Engineer: The target is enoyl-CoA hydratase / 3-hydroxyacyl-CoA dehydrogenase / 3-hydroxybutyryl-CoA epimerase from Gammaproteobacteria.

Target sequence: MTSQSQALRHIFFANTDVKKDPGSDAKPGPLDSVGILGGGLMGGGIAYVTACKGGLPVRIKDINAKGINHALKYSWDQLETKVRRRHIKASERDKQLALISGSIDYRGFAHRDLIIEAVFEDLSLKQRMVAEVEQNCAPHTVFASNTSSLPIGDIAANATRPEQVIGLHFFSPVEKKKCRWSK

Starting minibinder: MSYIPPFGGAAVLIEPPDPDPSPEEIRRFERIVQRFSGLLLLIARYFVLGNGDDDDDEDDEALRRLLRQ

Folding the sequences together gives this model.
Amino acid sequence: MTSQSQALRHIFFANTDVKKDPGSDAKPGPLDSVGILGGGLMGGGIAYVTACKGGLPVRIKDINAKGINHALKYSWDQLETKVRRRHIKASERDKQLALISGSIDYRGFAHRDLIIEAVFEDLSLKQRMVAEVEQNCAPHTVFASNTSSLPIGDIAANATRPEQVIGLHFFSPVEKKKCRWSK
Amino acid sequence: MSYIPPFGGAAVLIEPPDPDPSPEEIRRFERIVQRFSGLLLLIARYFVLGNGDDDDDEDDEALRRLLRQ
């Protein structure tokens, strides 16, 4: 069995489980807010989608203000284009932008349900990010690494709660689509 | 459709850290996936297919409904 087949089984299983059953009282916890580590093209795009398509508060952390500004500018540019095309009003743009914030430290990260890590592909850096999230966020916060090459067990190797660390890989199953945010 | 999720020809691989999890670890991982799958599929669709010009796309709206419970 190939790794693609195993991955599709995981995704398929999750999709079948999201349907509500009237006989089941167990519900997944709500997804209220998201944190993103890294303000590059990947992090900025994820923030845009999370806020502007998903309607969720999102906060970006980057080591310097340039990264934060880069990520915020991406969302501004996308929304400004929609205003110019009359797809949305300026008031809706402002409402969506209010969902997106940034910081050079972990202020505002304590209650994030999901942290999506979009930093450079370096094992020790990602291990440090896991440790920092464990120190600054709630115990039930899920850490999701956007990696294509690093084993998730290695990223989580020094974690206090390794079961809260997961890997993410975004792809097109039909192979004709190219990733818009690859590097 | 054996390999493409119903929402627009994009997918996300979600991987647990333990390659040989206990039954309780499997249940915990499945709850995590269920909780975040709507958002992660929205990101996957945008990431794979490109820009956000299709905000009124029916597939995006379906994923947003899943996200909001």
């Amino acid at each position: 069995m190939t790794s693609q087949s195993q991955a599709l089984r995981h995704i398929f299983f999750a999709n079948t489980d999201v349907k509500k059953d009237p006989g089941s009282d167990a519900k997944p916890g709500p997804l209220d807010s998201v944190g993103i580590l890294g303000g590059g093209l990947m992090g900025g795009g994820i923030a845009y989608v999370t806020a502007c398509k998903g309607g969720l508060p999102v906060r970006i952390k980057d080591i310097n203000a340039k990264g934060i500004n880069h990520a915020l500018k991406y969302s501004w540019d996308q929304l400004e284009t929609k205003v110019r095309r009359r797809h949305i009003k300026a008031s809706e743009r402002d409402k969506q932008l209010a969902l997106i914030s940034g910081s050079i430290d972990y202020r505002g990260f304590a209650h994030r349900d999901l942290i999506i890590e979009a930093v450079f592909e370096d094992l020790s850096l990602k291990q440090r990010m896991v440790a920092e999230v464990e120190q600054n966020c709630a115990p039930h916060t899920v850490f999701a690494s956007n990696t294509s090459s690093l084993p998730i067990g290695d990223i989580a190797a020094n974690a206090t709660r390794p079961e809260q660390v997961i890997g993410l890989h975004f792809f097109s199953p039909v192979e004709k689509k190219k990733c818009r945010w690859s590097k | 459709m054996s390999y493409i999720p119903p929402f627009g020809g994009a997918a996300v691989l979600i991987e647990p850290p333990d390659p040989d999890p206990s039954p309780e670890e499997i249940r915990r991982f499945e709850r995590i996936v269920q909780r975040f799958s709507g958002l992660l599929l929205l990101i996957a669709r945008y990431f794979v297919l490109g820009n956000g010009d299709d905000d009124d796309d029916e597939d995006d709206e379906a994923l947003r409904r899943l996200l909001r419970q």

Analyst: All structures and binding effects here, however believable, are predictions rather than measurements.

Engineer: What do the binder swaps Y3I and L13R do in the first round?

Analyst: They are predicted to be harmless. Binder Ile3 grazes target Leu8 and Phe12, where tyrosine had no lasting contact. Binder Arg13 keeps leucine's backbone hydrogen bond to target His169 and also rests against it. Without a clear gain, swaps are dropped, so the start remains the best design so far.

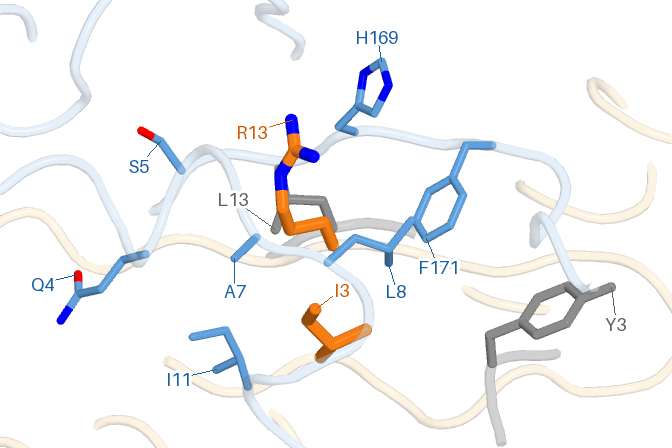
L13R and Y3I near target Leu8, His169 and Phe171, with old side chains gray, new ones orange and target residues blue. In every panel, a dashed line is a polar contact in that particular model; the discussion ignores those that don't recur across predictions.

Engineer: What about L41D and L42T?

Analyst: That pair is predicted to be harmful. In the binder's first helix, Asp41 newly meets target Ala14, and Thr42 stays against target Lys53. But the binder moves, and its Asp60 and Arg64 lose that lysine, which may explain the cost.

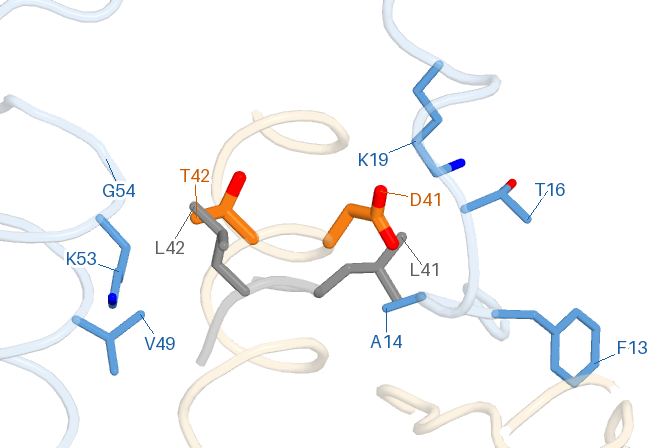
L41D and L42T with target Ala14, Val49 and Lys53.

Engineer: And I14H with L49W?

Analyst: Very harmful, by prediction. Ile14, on the binder's strand, lies against target Ile166 and Leu168. Histidine gives up Leu168 and hydrogen-bonds to the target's Val165 backbone, while binder Trp49 loses leucine's faint contacts. The strand's backbone bonds to target His169 and Phe171 break. A polar ring may suit this greasy patch poorly, though neither swap is tested alone.

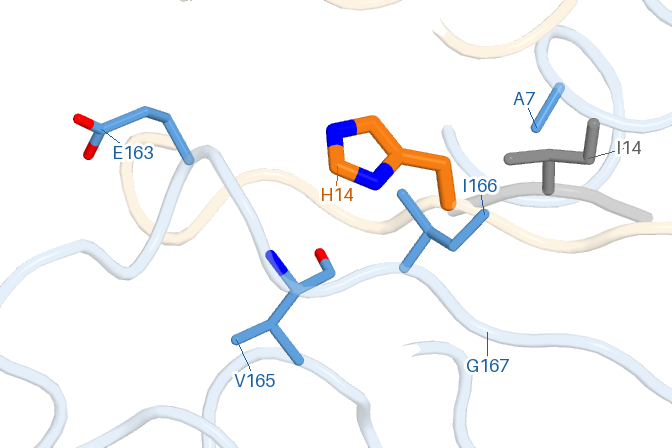
I14H near target Val165 and Ile166, with the old binder overlaid on the new pose.

Engineer: How do L39E and L42F fare?

Analyst: They are predicted to be severely harmful. Binder Leu39 nestles among target Leu31, Thr50 and Leu56. Glutamate hydrogen-bonds to the threonine but loses Leu56. Binder Phe42 spreads from target Lys53 onto Val49 and Gly54. Burying a charge is a plausible cost, but the bulkier ring could contribute.

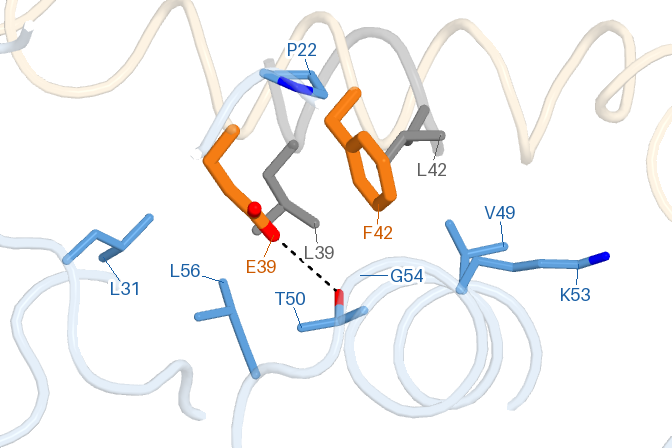
L39E and L42F among target Leu31, Thr50, Lys53 and Leu56.

Engineer: What happens with I4Y and R68S?

Analyst: The prediction is that they are harmless. Binder position 4 has no stable partner either way, and Ser68 gives up only arginine's glancing touch on target Gly54 and Gly55, so little seems at stake.

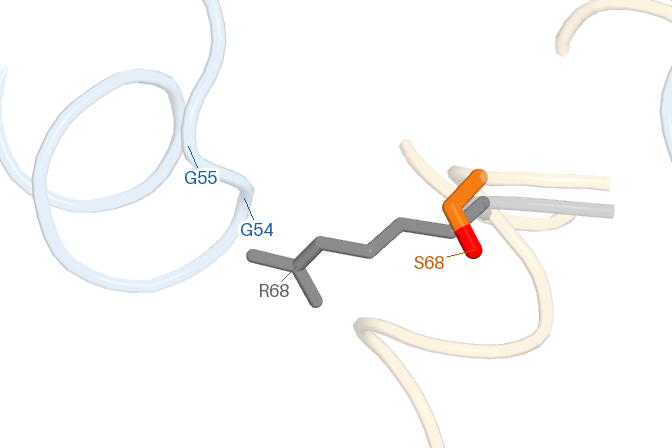
R68S beside target Gly54 and Gly55.

Engineer: And L13S with A44R?

Analyst: This round is predicted to be very harmful. Binder Ser13 keeps the backbone bond to target His169. Binder Ala44 sits against target Phe170, whereas arginine bonds to the target's Ala14 backbone, and the binder resettles. There may be too little room for arginine beside that ring, though serine's share is unknown.

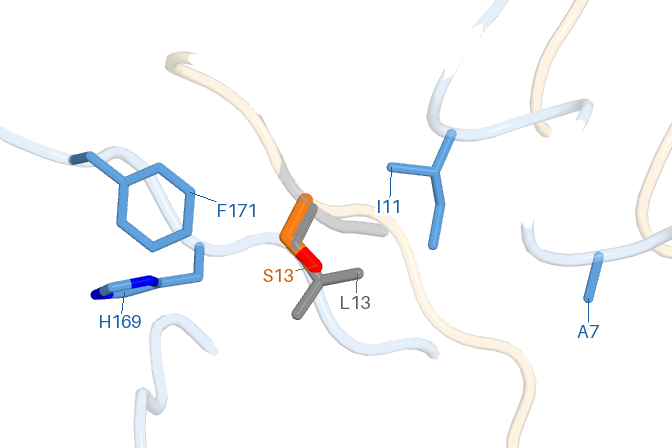
L13S with target His169 and Phe171.

Engineer: What comes of F29L and G52D?

Analyst: They are predicted to be harmless. Binder Phe29 leans on target His10 and Ile166, while leucine only brushes the latter. Asp52, in a binder loop, just reaches target Lys53. As the binder shifts, its Glu15 gains a hydrogen bond to the target's Ile152 backbone, perhaps compensating.

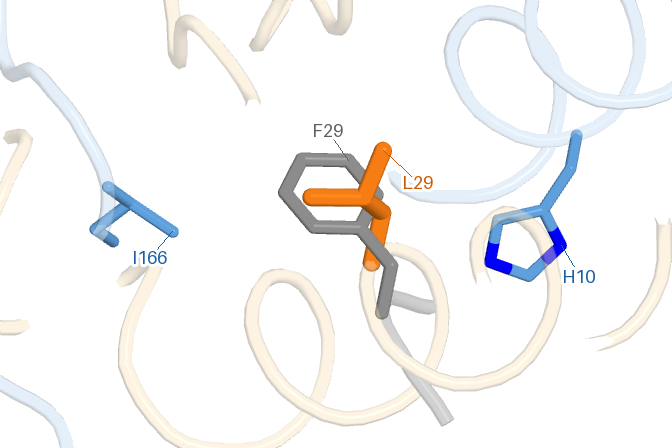
F29L beside target His10 and Ile166.

Engineer: How about A10V and I32N?

Analyst: Harmless too, in the prediction. Binder Val10, like alanine, skims target Phe171 and Pro173. Binder Asn32 loses most of isoleucine's hydrophobic contact with target Val142 and Ile166. A new hydrogen bond from binder Glu15 to target His169 may offset that.

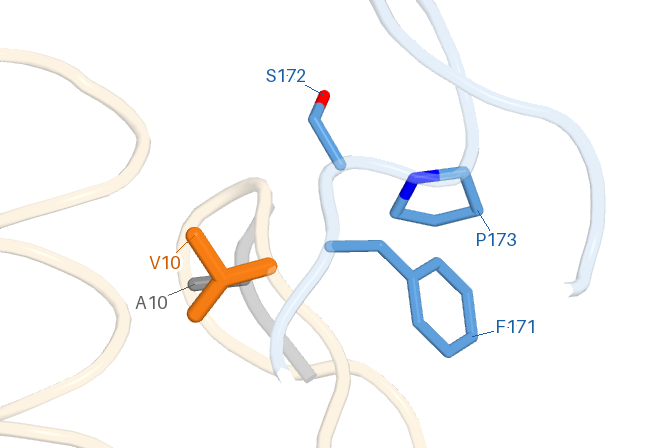
A10V near target Phe171, Ser172 and Pro173.

Engineer: What do Y46D and D55Q do?

Analyst: Together they are predicted to be harmless. Binder Tyr46 lies against target Tyr48, Val49, Lys53 and Trp181 and hydrogen-bonds to Tyr74. Aspartate keeps Val49 and forms salt bridges with target Lys53 and Arg180, apparently an even trade. Binder position 55 stays unengaged.

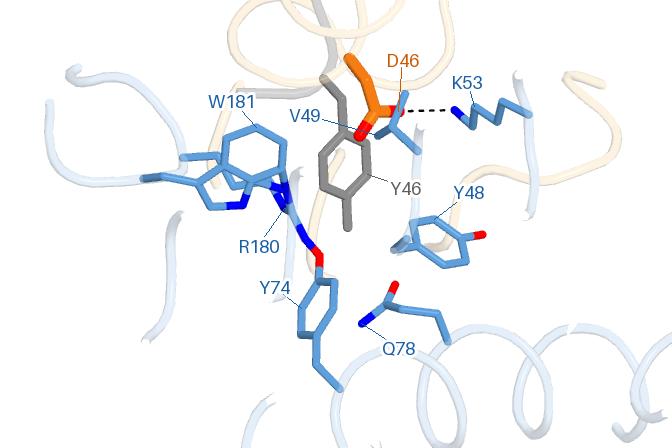
Y46D among target Val49, Lys53, Tyr74 and Arg180.

Engineer: And A10V paired with P16A?

Analyst: The predicted effect is neutral. Both binder positions go from slight contacts to backbone hydrogen bonds, Val10 with target Ala14 and Ala16 with target Leu8. Meanwhile binder Ile14 and Pro17 lose target Leu168 and Val165 respectively, so the changes may cancel.

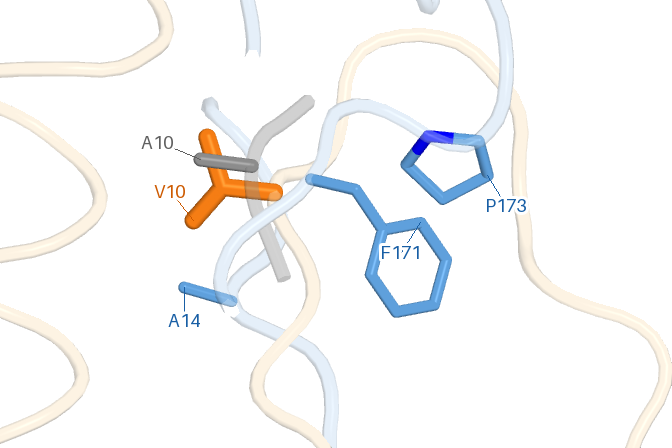
A10V with target Ala14, Phe171 and Pro173.

Engineer: What about L13R with I14V?

Analyst: These are predicted to be helpful, and both are carried forward. Binder Arg13 keeps its backbone bond and lies along target His169 and Phe171, rings that can suit arginine's flat tip. Binder Val14 only skims target Gly167 and Leu168, where isoleucine pressed on Ile166 and Leu168. The binder shifts, bringing its Glu15 against target Ile152. Since L13R brought no gain with Y3I, the smaller valine may let the strand settle, alone or together with arginine.

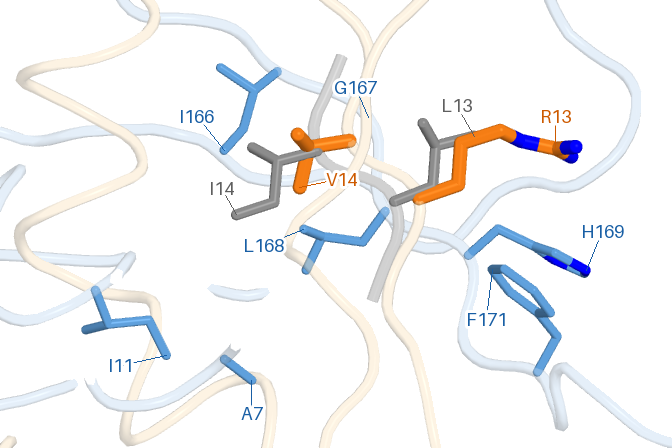
L13R and I14V along target Ile166, Leu168, His169 and Phe171.

Engineer: On that new best design so far, what do Y46R and D59Q do?

Analyst: They are predicted to be harmless, and are not kept. Binder Arg46 holds target Val49 but loses Tyr48 and Tyr74, and binder Gln59 drops a faint touch on target Gln4. A new hydrogen bond from binder Asp54 to target Tyr48 may make up some of the loss.

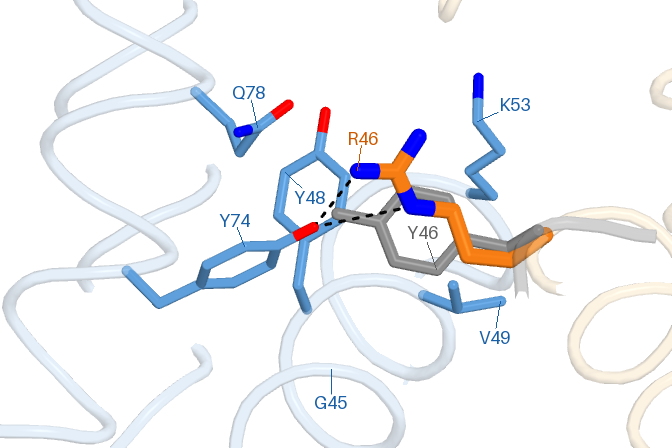
Y46R near target Tyr48, Val49 and Tyr74.

Engineer: And A10Q with L42K?

Analyst: Harmful, according to the prediction. Binder Gln10 rests more firmly on target Phe171 than alanine does. Binder Lys42 keeps leucine's contact with target Lys53 and adds Gly54, putting like charges close together. Repulsion could be why the binder moves, its Arg35 and Phe36 no longer pressing on target Asp113, but the swaps cannot be separated.

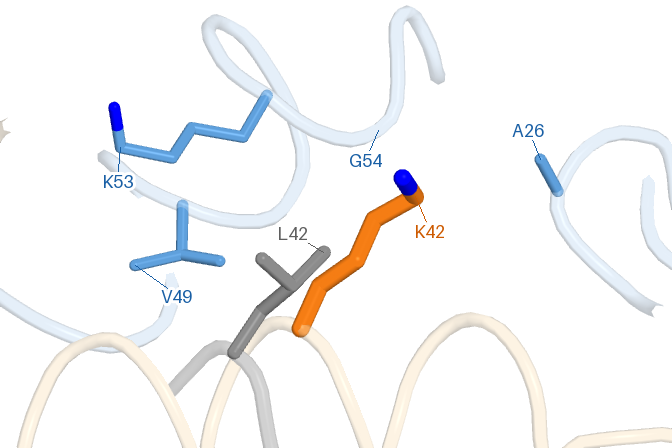
L42K beside target Val49, Lys53 and Gly54.

Engineer: How do P17A and E30R turn out?

Analyst: They are predicted to be helpful, and both join the best design so far. Binder Pro17 has a backbone hydrogen bond with target Gly153. Alanine instead bonds to the backbone of target Val165 and rests on Pro162. Unlike proline, it has an amide hydrogen to donate, which may extend the strand pairing. Binder position 30 has no regular target partner before or after, though its charge reversal could still matter.

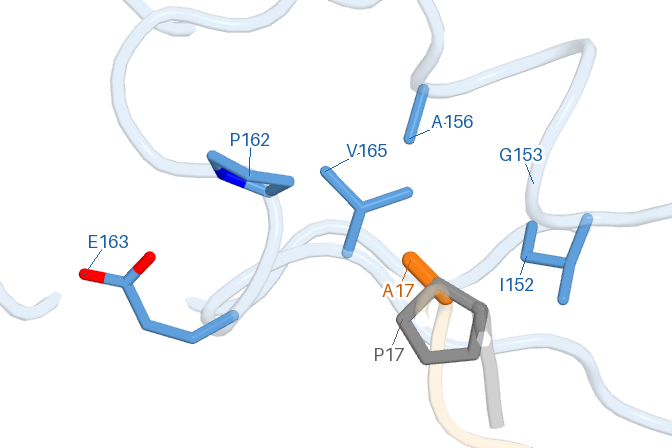
P17A with target Gly153, Pro162 and Val165.

Engineer: From there, what about D55E and A62E?

Analyst: The pair is predicted to be harmless, and is left behind. Binder position 55 trades a salt bridge with target Lys82 for contact with His87. Binder Glu62, unlike alanine, reaches the target, hydrogen-bonding to Ser5 and pairing with Arg9. Such polar contacts compete with water, which may be why they add little.

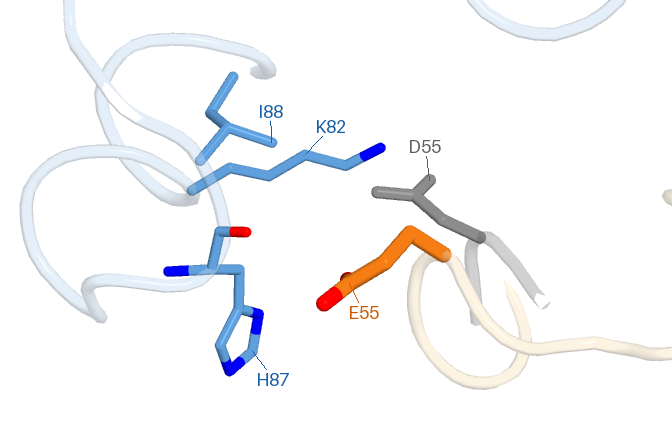
D55E near target Lys82 and His87.

Engineer: What follows from F7M and Y46V?

Analyst: They are predicted to be harmful. Binder position 7 stays unengaged. Binder Val46 touches target Val49 and Lys53 but loses Gly45, Tyr48 and the hydrogen bond to Tyr74, and the binder repositions. Earlier designs tolerate aspartate and arginine here, so losing the ring seems an incomplete explanation. Valine's lack of a polar tip might matter, as might Met7.

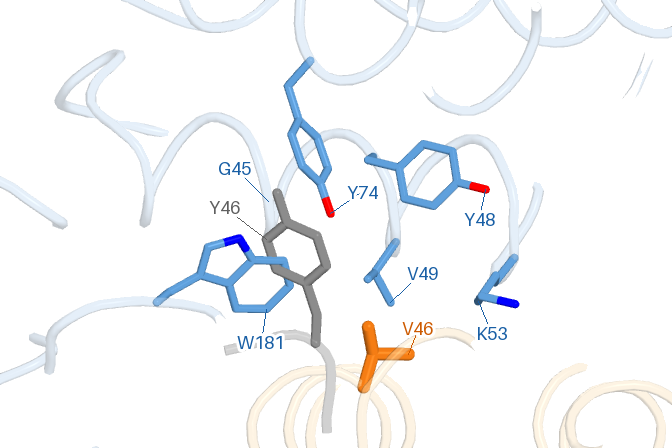
Y46V among target Tyr48, Val49, Lys53 and Tyr74.

Engineer: And V48D with Q69Y?

Analyst: These are predicted to be strongly harmful. Binder Val48 sits against target Phe171 and Ser172, which aspartate abandons for a salt bridge with target Lys176. Binder Tyr69 loses only marginal contacts. The binder shifts, suggesting that the charge pair cannot replace the hydrophobic fit, although V48D is not tested alone.

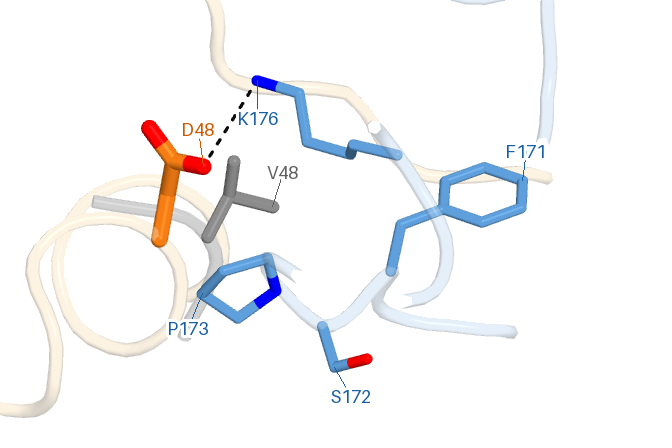
V48D with target Phe171, Ser172 and Lys176.

Engineer: What do D53Q and R64Y do?

Analyst: The prediction marks them as harmful. Binder Asp53 touches target Lys82 and forms a salt bridge with Arg85, while uncharged glutamine holds neither. Binder Tyr64 only grazes target Lys53, where arginine lay against it. The binder moves, and either loss could be responsible.

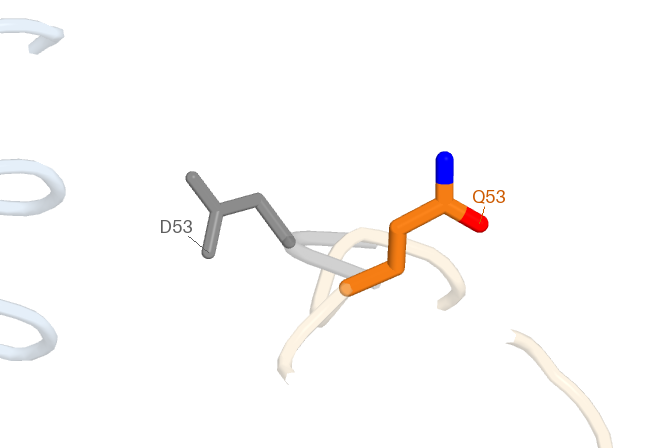
D53Q, with the old binder overlaid on the new pose and no target residue near enough to draw.

Engineer: Which design is best overall?

Analyst: The one carrying L13R, I14V, P17A and E30R. It is predicted to be far better than the start, with a confidently modelled interface.

Final sequence: MSYIPPFGGAAVRVEPADPDPSPEEIRRFRRIVQRFSGLLLLIARYFVLGNGDDDDDEDDEALRRLLRQ

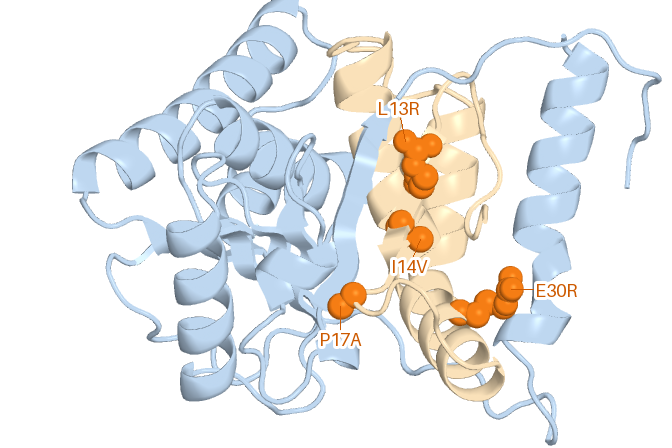
The whole final complex, with the target pale blue, the binder pale orange and side chains that differ from the start as orange spheres.

Engineer: So what does this target want from a binder?

Analyst: The predictions favor a strand that pairs with the target's backbone: binder Ala11, Arg13 and Glu15 bond to target Phe171, His169 and Gly167, and binder Ala17 continues the run to target Val165. They favor arginine at binder position 13 together with a small hydrophobic residue at 14, and an available backbone amide at 17.

They also favor a hydrophobic helix face. Binder Phe36 and Leu39 cover the patch around target Leu31, binder Ile43 and Ala44 meet target Phe170, binder Phe47 meets target Met42, and binder Val48 meets target Phe171. Complementary charges surround it, with binder Arg35 at target Asp113, and binder Asp53, Asp55 and Asp60 at target Arg85, Lys82 and Lys53. Binder positions 29 and 32 tolerate the changes tried, and 46 accepts tyrosine, aspartate or arginine.

Because swaps come in pairs, the warnings are inferences. On the binder, the predictions argue most against acids at 39 or 48, a long charged residue at 44 and histidine at 14. They also discourage valine at 46 and replacing Leu42, Asp53 or Arg64. A new hydrogen bond or salt bridge does not reliably repay a lost hydrophobic fit.